A surface that mixes opposite charges with uncharged patches poses a chemical problem: a binder must complement each feature without placing the wrong group beside its neighbour. The site here, on a primase C-terminal 2 domain-containing protein from Piscirickettsiaceae, combined arginines and acidic residues on helices with proline-bearing loops. The binder was a nanobody. All structures and outcomes were computed, so every statement about affinity is a prediction that no experiment has checked.

Target sequence: MQSKTLTPQQLEGVLDYTPIPNDHNRFVAILTAIKSEFGISGKTAAHQWARRAPNFHSANFSTTWQNIQPVDGVTCAGLYYEAKANGWEG

Starting nanobody: QVQLVESGGGLVQAGDSLRLSCAASGRTSSIIIMAWFRQAPGKEREFVAAITWRGGNTYYADSVRGRFTISKDNAKNTVNLRMNSLKSEDTAIYYCAARLRLPEGVYSEEDDTFYWGQGTQVTVSS

A model of the two together, with the target as the first chain:
Amino acid sequence: MQSKTLTPQQLEGVLDYTPIPNDHNRFVAILTAIKSEFGISGKTAAHQWARRAPNFHSANFSTTWQNIQPVDGVTCAGLYYEAKANGWEG
Amino acid sequence: QVQLVESGGGLVQAGDSLRLSCAASGRTSSIIIMAWFRQAPGKEREFVAAITWRGGNTYYADSVRGRFTISKDNAKNTVNLRMNSLKSEDTAIYYCAARLRLPEGVYSEEDDTFYWGQGTQVTVSS
Repeated sequence: MQSKTLTPQQLEGVLDYTPIPNDHNRFVAILTAIKSEFGISGKTAAHQWARRAPNFHSANFSTTWQNIQPVDGVTCAGLYYEAKANGWEG
Repeated sequence: QVQLVESGGGLVQAGDSLRLSCAASGRTSSIIIMAWFRQAPGKEREFVAAITWRGGNTYYADSVRGRFTISKDNAKNTVNLRMNSLKSEDTAIYYCAARLRLPEGVYSEEDDTFYWGQGTQVTVSS
């Protein structure tokens, strides 16, 4: 059974319910999921999401995003189910 | 454009509690995060607390964790900071701040920008 994949609109809603983690590795893992499923076209949603961090800096985000290597088979399914558990109605 | 108005500052004794409020108006539907910063005389403005506007996730500076609580009321477009166990080191002007969602595909110097209120003075005497 294929993993859940998202529309761009669903990604926006999912990210509204996805906390910005303090842990850098988790932050990179979330960006990796977005970039792996959506490629370059996911950058805007990832950027808007990351801007919710009180310590957000555009240069740090741009560098991190640019260095991410997409991973075959990785999707935003985990984020989808977490957002649903956090009250997102989908 | 969003406008932010702080209230609730004042003079209190060490150990006291105080509650700050910030009312937002204008493009409030675009708010993605609201925050409190503070600036003591001769120091740079520093982060205190923040809350994400939809998910309600909270963030605190280490110096206030456990003593301060940020909360929001989306219907009134307000954010509050309850400050317990105040110390003389908490003396500062407290600023409400908001960051707004940017249009899709736009990257600019506004990416990092907060909109700021005028500030409210909190003075803690020992």

Residues are numbered sequentially along each chain, without an antibody numbering scheme. Each round made substitutions in the nanobody and compared the result with the baseline, the best design up to that point.

## Round 1: Tyr59 and Glu110

Tyr59→Thr in CDR2 and Glu110→Gln in CDR3 were together expected to leave affinity about the same. Tyr59 had hydrogen-bonded to the backbone of target Ile20 and rested against Ile20 and Pro54, whereas threonine only grazed target Asn22. Position 110 went from brushing target Arg51 to having no stable partner. The contacts did not explain why these losses cost so little. The starting design remained the baseline.

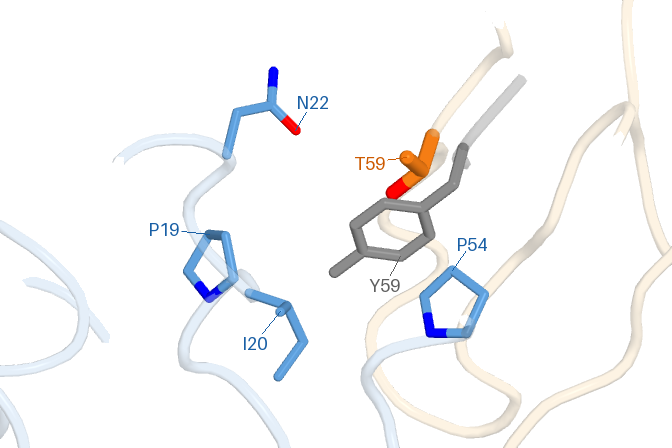
Tyr59→Thr near target Pro19, Ile20, Asn22 and Pro54, with the old side chain in gray, the new one in orange and target residues in blue. These views use one predicted model apiece and draw its polar contacts as dashes; the text counts only contacts that most of the models share.

## Round 2: Ile32

Ile32→Asp in CDR1 was expected to enhance affinity greatly. Isoleucine had lain against target Arg51 and Arg52, offering nothing to their charges. Aspartate stayed against Arg52, formed a salt bridge with it and hydrogen-bonded to target Gln48. These polar bonds apparently outweighed the nearby negative charge of target Asp16 and some lost packing on target Pro54. Asp32 entered the baseline.

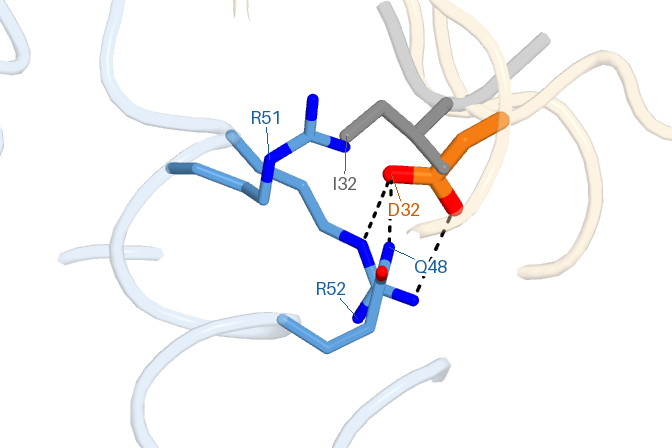
Ile32→Asp beside target Gln48, Arg51 and Arg52.

## Round 3: Arg54 and Tyr107

Combining Arg54→Ser in CDR2 with Tyr107→Leu in CDR3 was predicted to reduce affinity. Serine replaced a salt bridge to target Asp16 with a hydrogen bond, and the backbone bond to target Tyr17 disappeared. Leucine kept the tyrosine's contact with target His47 and added Gln48. Losing the charge pair was a plausible cause, although the substitutions were not tested apart. Neither was kept.

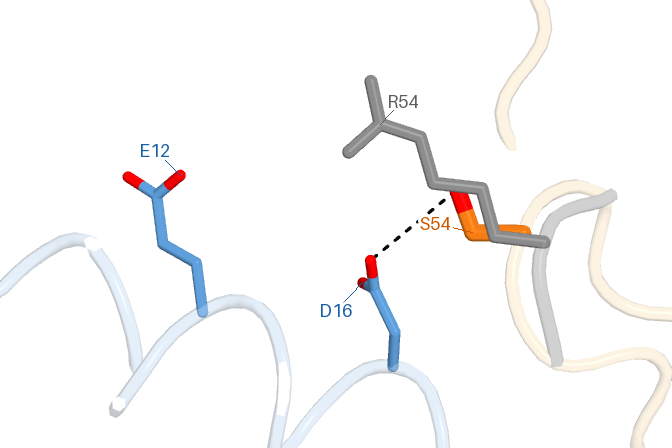
Arg54→Ser with target Glu12 and Asp16.

## Round 4: Arg101

A reduction in affinity was expected from Arg101→Ile in CDR3. Arginine had formed salt bridges with target Glu12 and Asp16, while lying close to the like-charged Arg52. Isoleucine merely skimmed target Gln48 and Arg51, and the nanobody's Leu102 lost contact with target His47. A branched hydrocarbon may have suited this polar spot poorly, but one variant could not separate that effect from the loss of charge. Arg101 stayed.

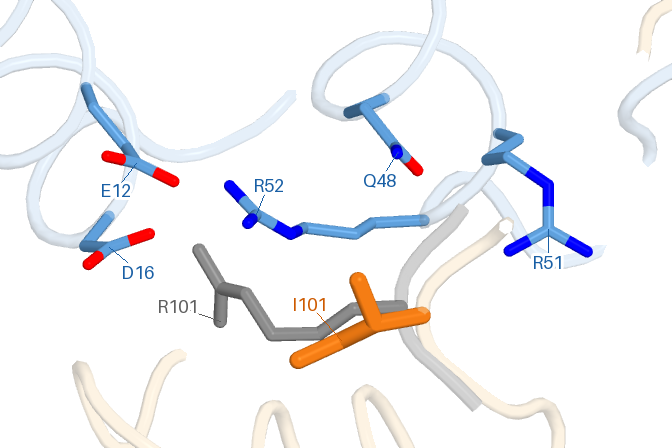
Arg101→Ile among target Glu12, Asp16, Gln48, Arg51 and Arg52.

## Round 5: Asn57

Asn57→Asp in CDR2 was expected to reduce affinity sharply. Both side chains touched target Pro19, but only asparagine hydrogen-bonded to the backbone of target Asp16. An amide can donate a hydrogen bond to a backbone carbonyl and a carboxylate cannot, so the substitution probably left an unpaired charge near an already acidic residue. It was discarded.

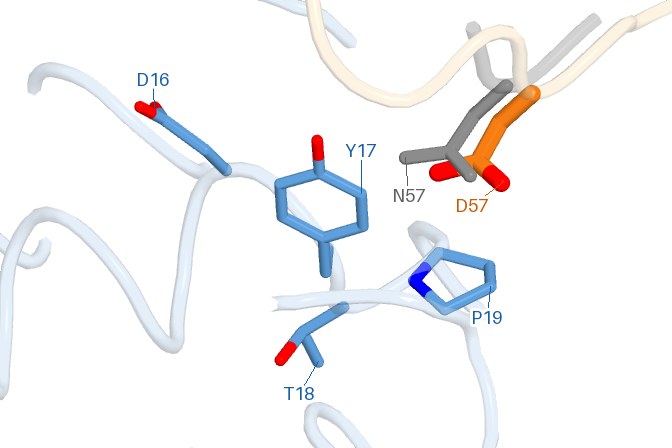
Asn57→Asp beside target Asp16, Tyr17, Thr18 and Pro19.

## Round 6: Glu109

With Glu109→Trp in CDR3, expected affinity fell steeply. Glutamate had only brushed target Ser58, and tryptophan found no lasting partner. The nanobody's Leu102 lost its contact with target His47, but the contacts did not account for so large a penalty. The baseline was unchanged.

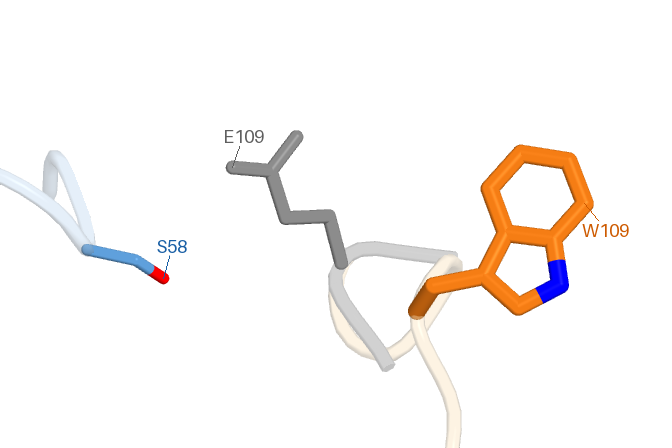
Glu109→Trp near target Ser58.

## Round 7: Thr52 and Gly55

The CDR2 pair Thr52→Glu and Gly55→Val was expected to reduce affinity greatly. Locally, both gained something: glutamate added a salt bridge to the threonine's contact with target Arg52, and valine settled against target Asp16 and Tyr17, which glycine had scarcely reached. However, the nanobody's Asp32 lost its bonds to target Arg52 and Gln48. The new acid may have competed for the same arginine, or valine may have strained the loop. Both were dropped.

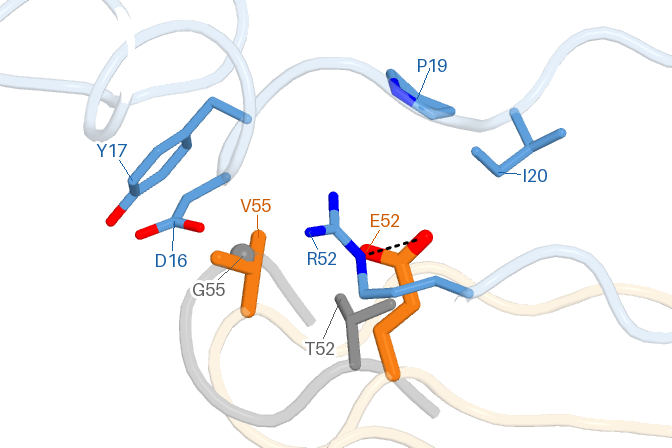
Thr52→Glu and Gly55→Val with target Asp16, Tyr17, Pro19, Ile20 and Arg52.

## Round 8: Asn57

Asn57→Phe was expected to enhance affinity. It gave up the hydrogen bond to the backbone of target Asp16, but the ring extended the contact from target Pro19 to Tyr17, Thr18 and Asn86. Covering this uncharged patch with a broad, flat side chain seemed to repay the lost bond, as aspartate had not. Phe57 joined Asp32 in the baseline.

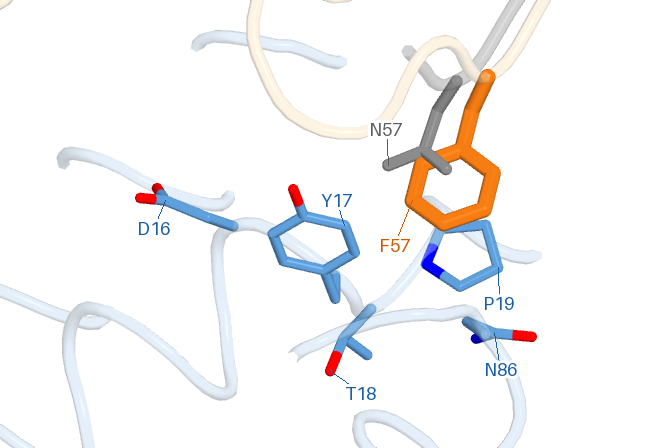
Asn57→Phe with target Asp16, Tyr17, Thr18, Pro19 and Asn86.

## Round 9: Tyr107 and Thr113

Together, Tyr107→Trp and Thr113→Glu in CDR3 raised predicted affinity. In this baseline, tyrosine had only grazed target Thr44, whereas the larger indole lay against Thr44 and His47. Nearby, the nanobody's Leu102 regained contact with target His47 and Gln48, and its Asp112 hydrogen-bonded to His47. Position 113 had no stable target contact before or after. Tryptophan offered the more visible explanation, but an indirect or electrostatic contribution from glutamate could not be excluded. Both were carried forward.

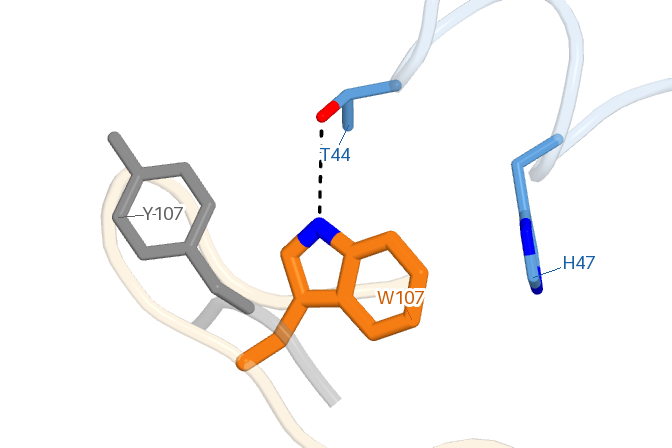
Tyr107→Trp beside target Thr44 and His47.

## Round 10: Leu100 and Leu102

Lower affinity was expected when Leu100→Ile accompanied Leu102→Thr in CDR3. Position 100 kept its backbone hydrogen bond to target Arg51. Threonine at 102 kept the backbone bond to target Gln48 and added another hydrogen bond to it, but lost the leucine's packing against His47, Gln48 and Arg51. This suggested that nonpolar coverage was worth more here than an extra polar bond, though Ile100 could have shared the blame. Both leucines were retained.

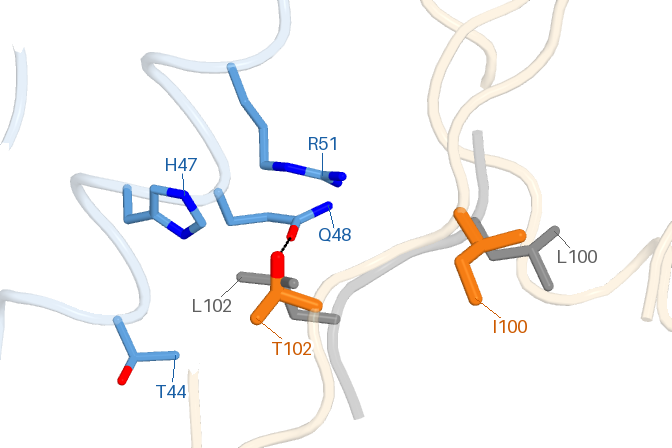
Leu102→Thr and Leu100→Ile with target Thr44, His47, Gln48 and Arg51.

## Round 11: Arg101

Arg101→Asn was expected to make little difference to affinity. Like isoleucine earlier, asparagine lost the salt bridges to target Glu12 and Asp16 and made only glancing contact with Gln48 and Arg51. The arginine's salt bridges therefore appeared dispensable, at least in this baseline. Removing the repulsion from target Arg52 may have compensated, as may a new salt bridge between the nanobody's Asp32 and target Arg51. With no gain, Arg101 remained.

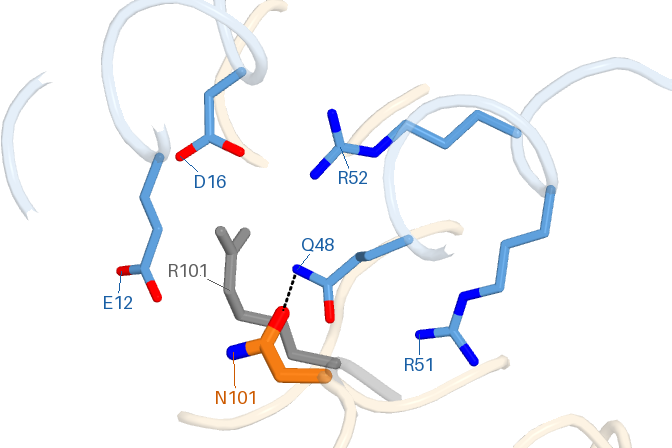
Arg101→Asn among target Glu12, Asp16, Gln48, Arg51 and Arg52.

## Round 12: Asp32 and Leu102

Asp32→Asn with Leu102→Phe brought a large drop in expected affinity. Asparagine hydrogen-bonded to target Arg52 and the Gln48 backbone, but could not form the salt bridge. Phenylalanine preserved the leucine's contacts and also reached target Thr44, while the nanobody's Asp112 lost its hydrogen bond to target His47. Neutralizing position 32 was a likely cause, given round 2, although crowding by the ring was also possible. The pair was set aside.

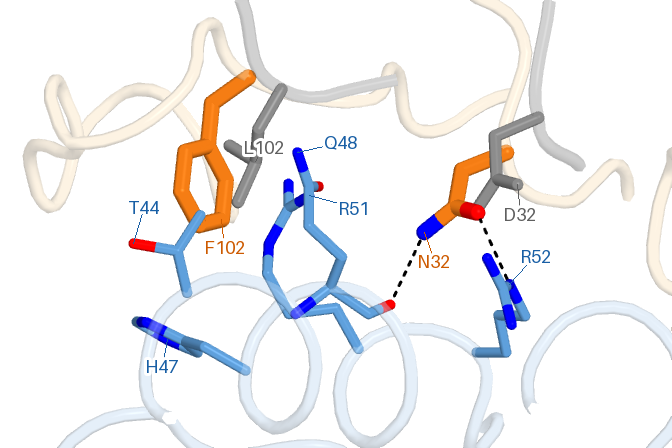
Leu102→Phe and Asp32→Asn with target Thr44, His47, Gln48, Arg51 and Arg52.

## Round 13: Phe57

Phe57→Ile was expected to reduce affinity. Isoleucine still covered target Tyr17, Thr18 and Pro19, but no longer reached Asn86. Since both side chains are hydrophobic, the difference pointed to the reach and flat shape of the ring. Phe57 was kept.

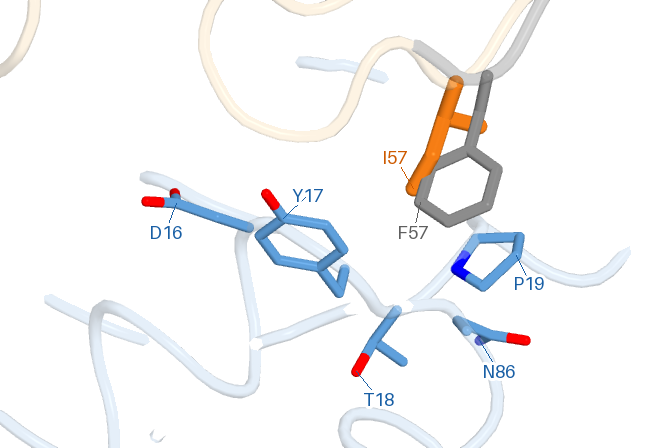
Phe57→Ile with target Asp16, Tyr17, Thr18, Pro19 and Asn86.

## Round 14: Phe57 and Tyr59

Much lower affinity was predicted for Phe57→Val combined with Tyr59→Phe. Valine held on to target Tyr17 and Pro19 but lost Thr18 and Asn86. Without the hydroxyl, residue 59 lost its hydrogen bond to the backbone of target Ile20, and it also left Pro54. Because round 1 had tolerated the loss of Tyr59, the smaller residue at 57 was the stronger suspect, though it was not isolated. Neither substitution was adopted.

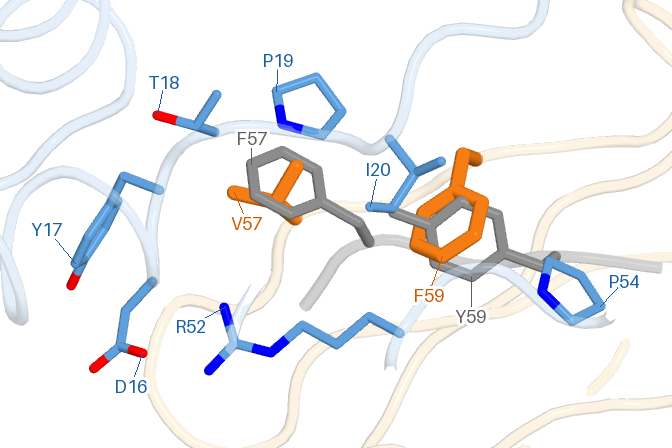
Phe57→Val and Tyr59→Phe with target Asp16, Tyr17, Thr18, Pro19, Ile20, Arg52 and Pro54.

## Round 15: Asp32 and Leu102

Asp32→Trp and Leu102→Gln were jointly expected to reduce affinity severely. Tryptophan lay against target Gln48 and Arg52 and bonded to the Gln48 backbone, but the salt bridge was gone. Glutamine kept the backbone bond to target Gln48 and the contact with Arg51, while losing the packing on His47 and Gln48. The nanobody's Arg101 also lost its salt bridge to target Asp16. Either substitution could have driven the decline, and the baseline stood.

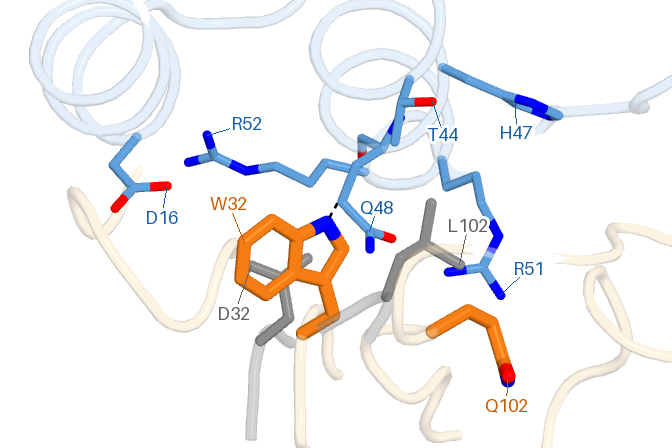
Asp32→Trp and Leu102→Gln with target Asp16, Thr44, His47, Gln48, Arg51 and Arg52.

## Round 16: Phe57

For Phe57→Gln, the prediction was a large reduction in affinity. Of the target patch that the ring had covered, glutamine touched only Pro19, and it did not restore the backbone hydrogen bond once made by asparagine. A flexible polar side chain thus seemed to provide neither kind of anchor. The baseline kept phenylalanine.

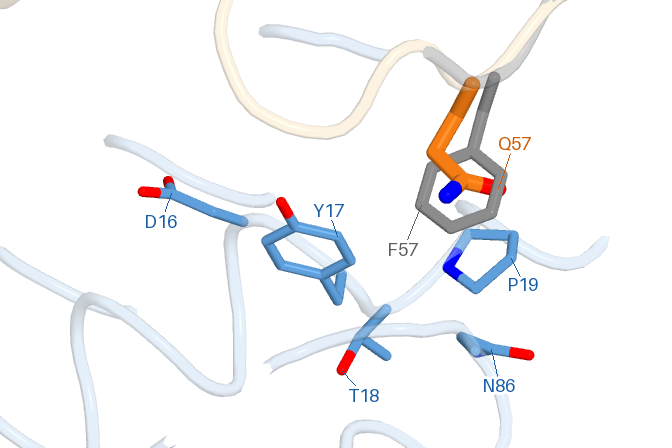
Phe57→Gln with target Asp16, Tyr17, Thr18, Pro19 and Asn86.

## Round 17: Asp112

Asp112→Ser in CDR3 lowered expected affinity. Aspartate had rested against target His47, hydrogen-bonded to it and formed a salt bridge with Arg51. The shorter, neutral serine only grazed Arg51, suggesting that this spot rewarded a carboxylate able to engage both residues. Asp112 was retained.

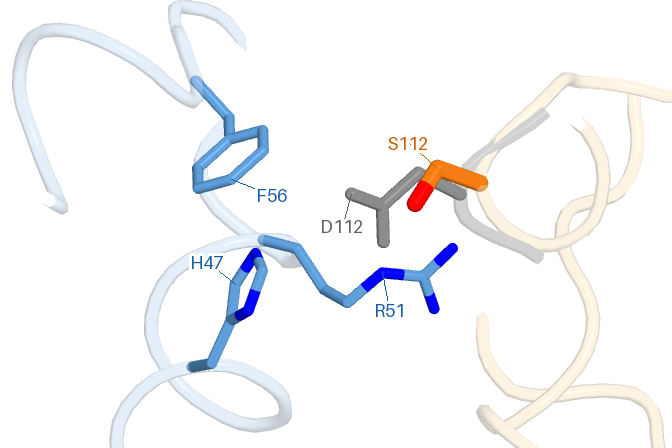
Asp112→Ser near target His47, Arg51 and Phe56.

## The resulting design

The best design was the baseline established in round 9, carrying Ile32→Asp, Asn57→Phe, Tyr107→Trp and Thr113→Glu. Its interface was modelled with confidence, and it was expected to bind much more strongly than the starting nanobody.

Final nanobody: QVQLVESGGGLVQAGDSLRLSCAASGRTSSIDIMAWFRQAPGKEREFVAAITWRGGFTYYADSVRGRFTISKDNAKNTVNLRMNSLKSEDTAIYYCAARLRLPEGVWSEEDDEFYWGQGTQVTVSS

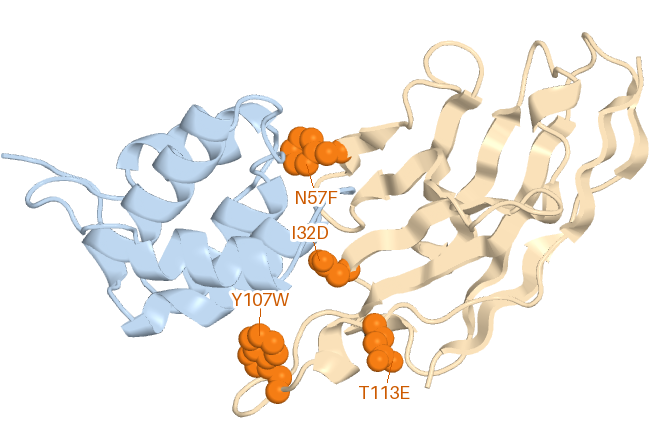
The whole final complex, with the target in pale blue, the nanobody in pale orange and the side chains that differ from the start as orange spheres.

## What the predictions favored

The predictions favored an acidic partner for each of the target's adjacent arginines: nanobody Asp32 for Arg52 and Asp112 for Arg51. They also favored a broad aromatic ring at nanobody position 57, spanning target Tyr17, Thr18, Pro19 and Asn86. Around target Thr44, His47 and Gln48, the preferred combination was nanobody Leu102 and Trp107, the latter tested only with Glu113. The nanobody's Arg54 paired with target Asp16, and the backbone of its CDR3 hydrogen-bonded to target Arg51 and Gln48. Nanobody positions 59 and 101 appeared more forgiving, although isoleucine at 101 was disfavored.

The nanobody changes to avoid were removing the charge at 32 or 112, replacing the ring at 57 with a smaller or polar side chain, and placing tryptophan at 109. Evidence from paired substitutions also argued against a polar residue at 102 and against combining an acid at 52 with valine at 55. In these models, a new contact offered little when the interactions around it were lost.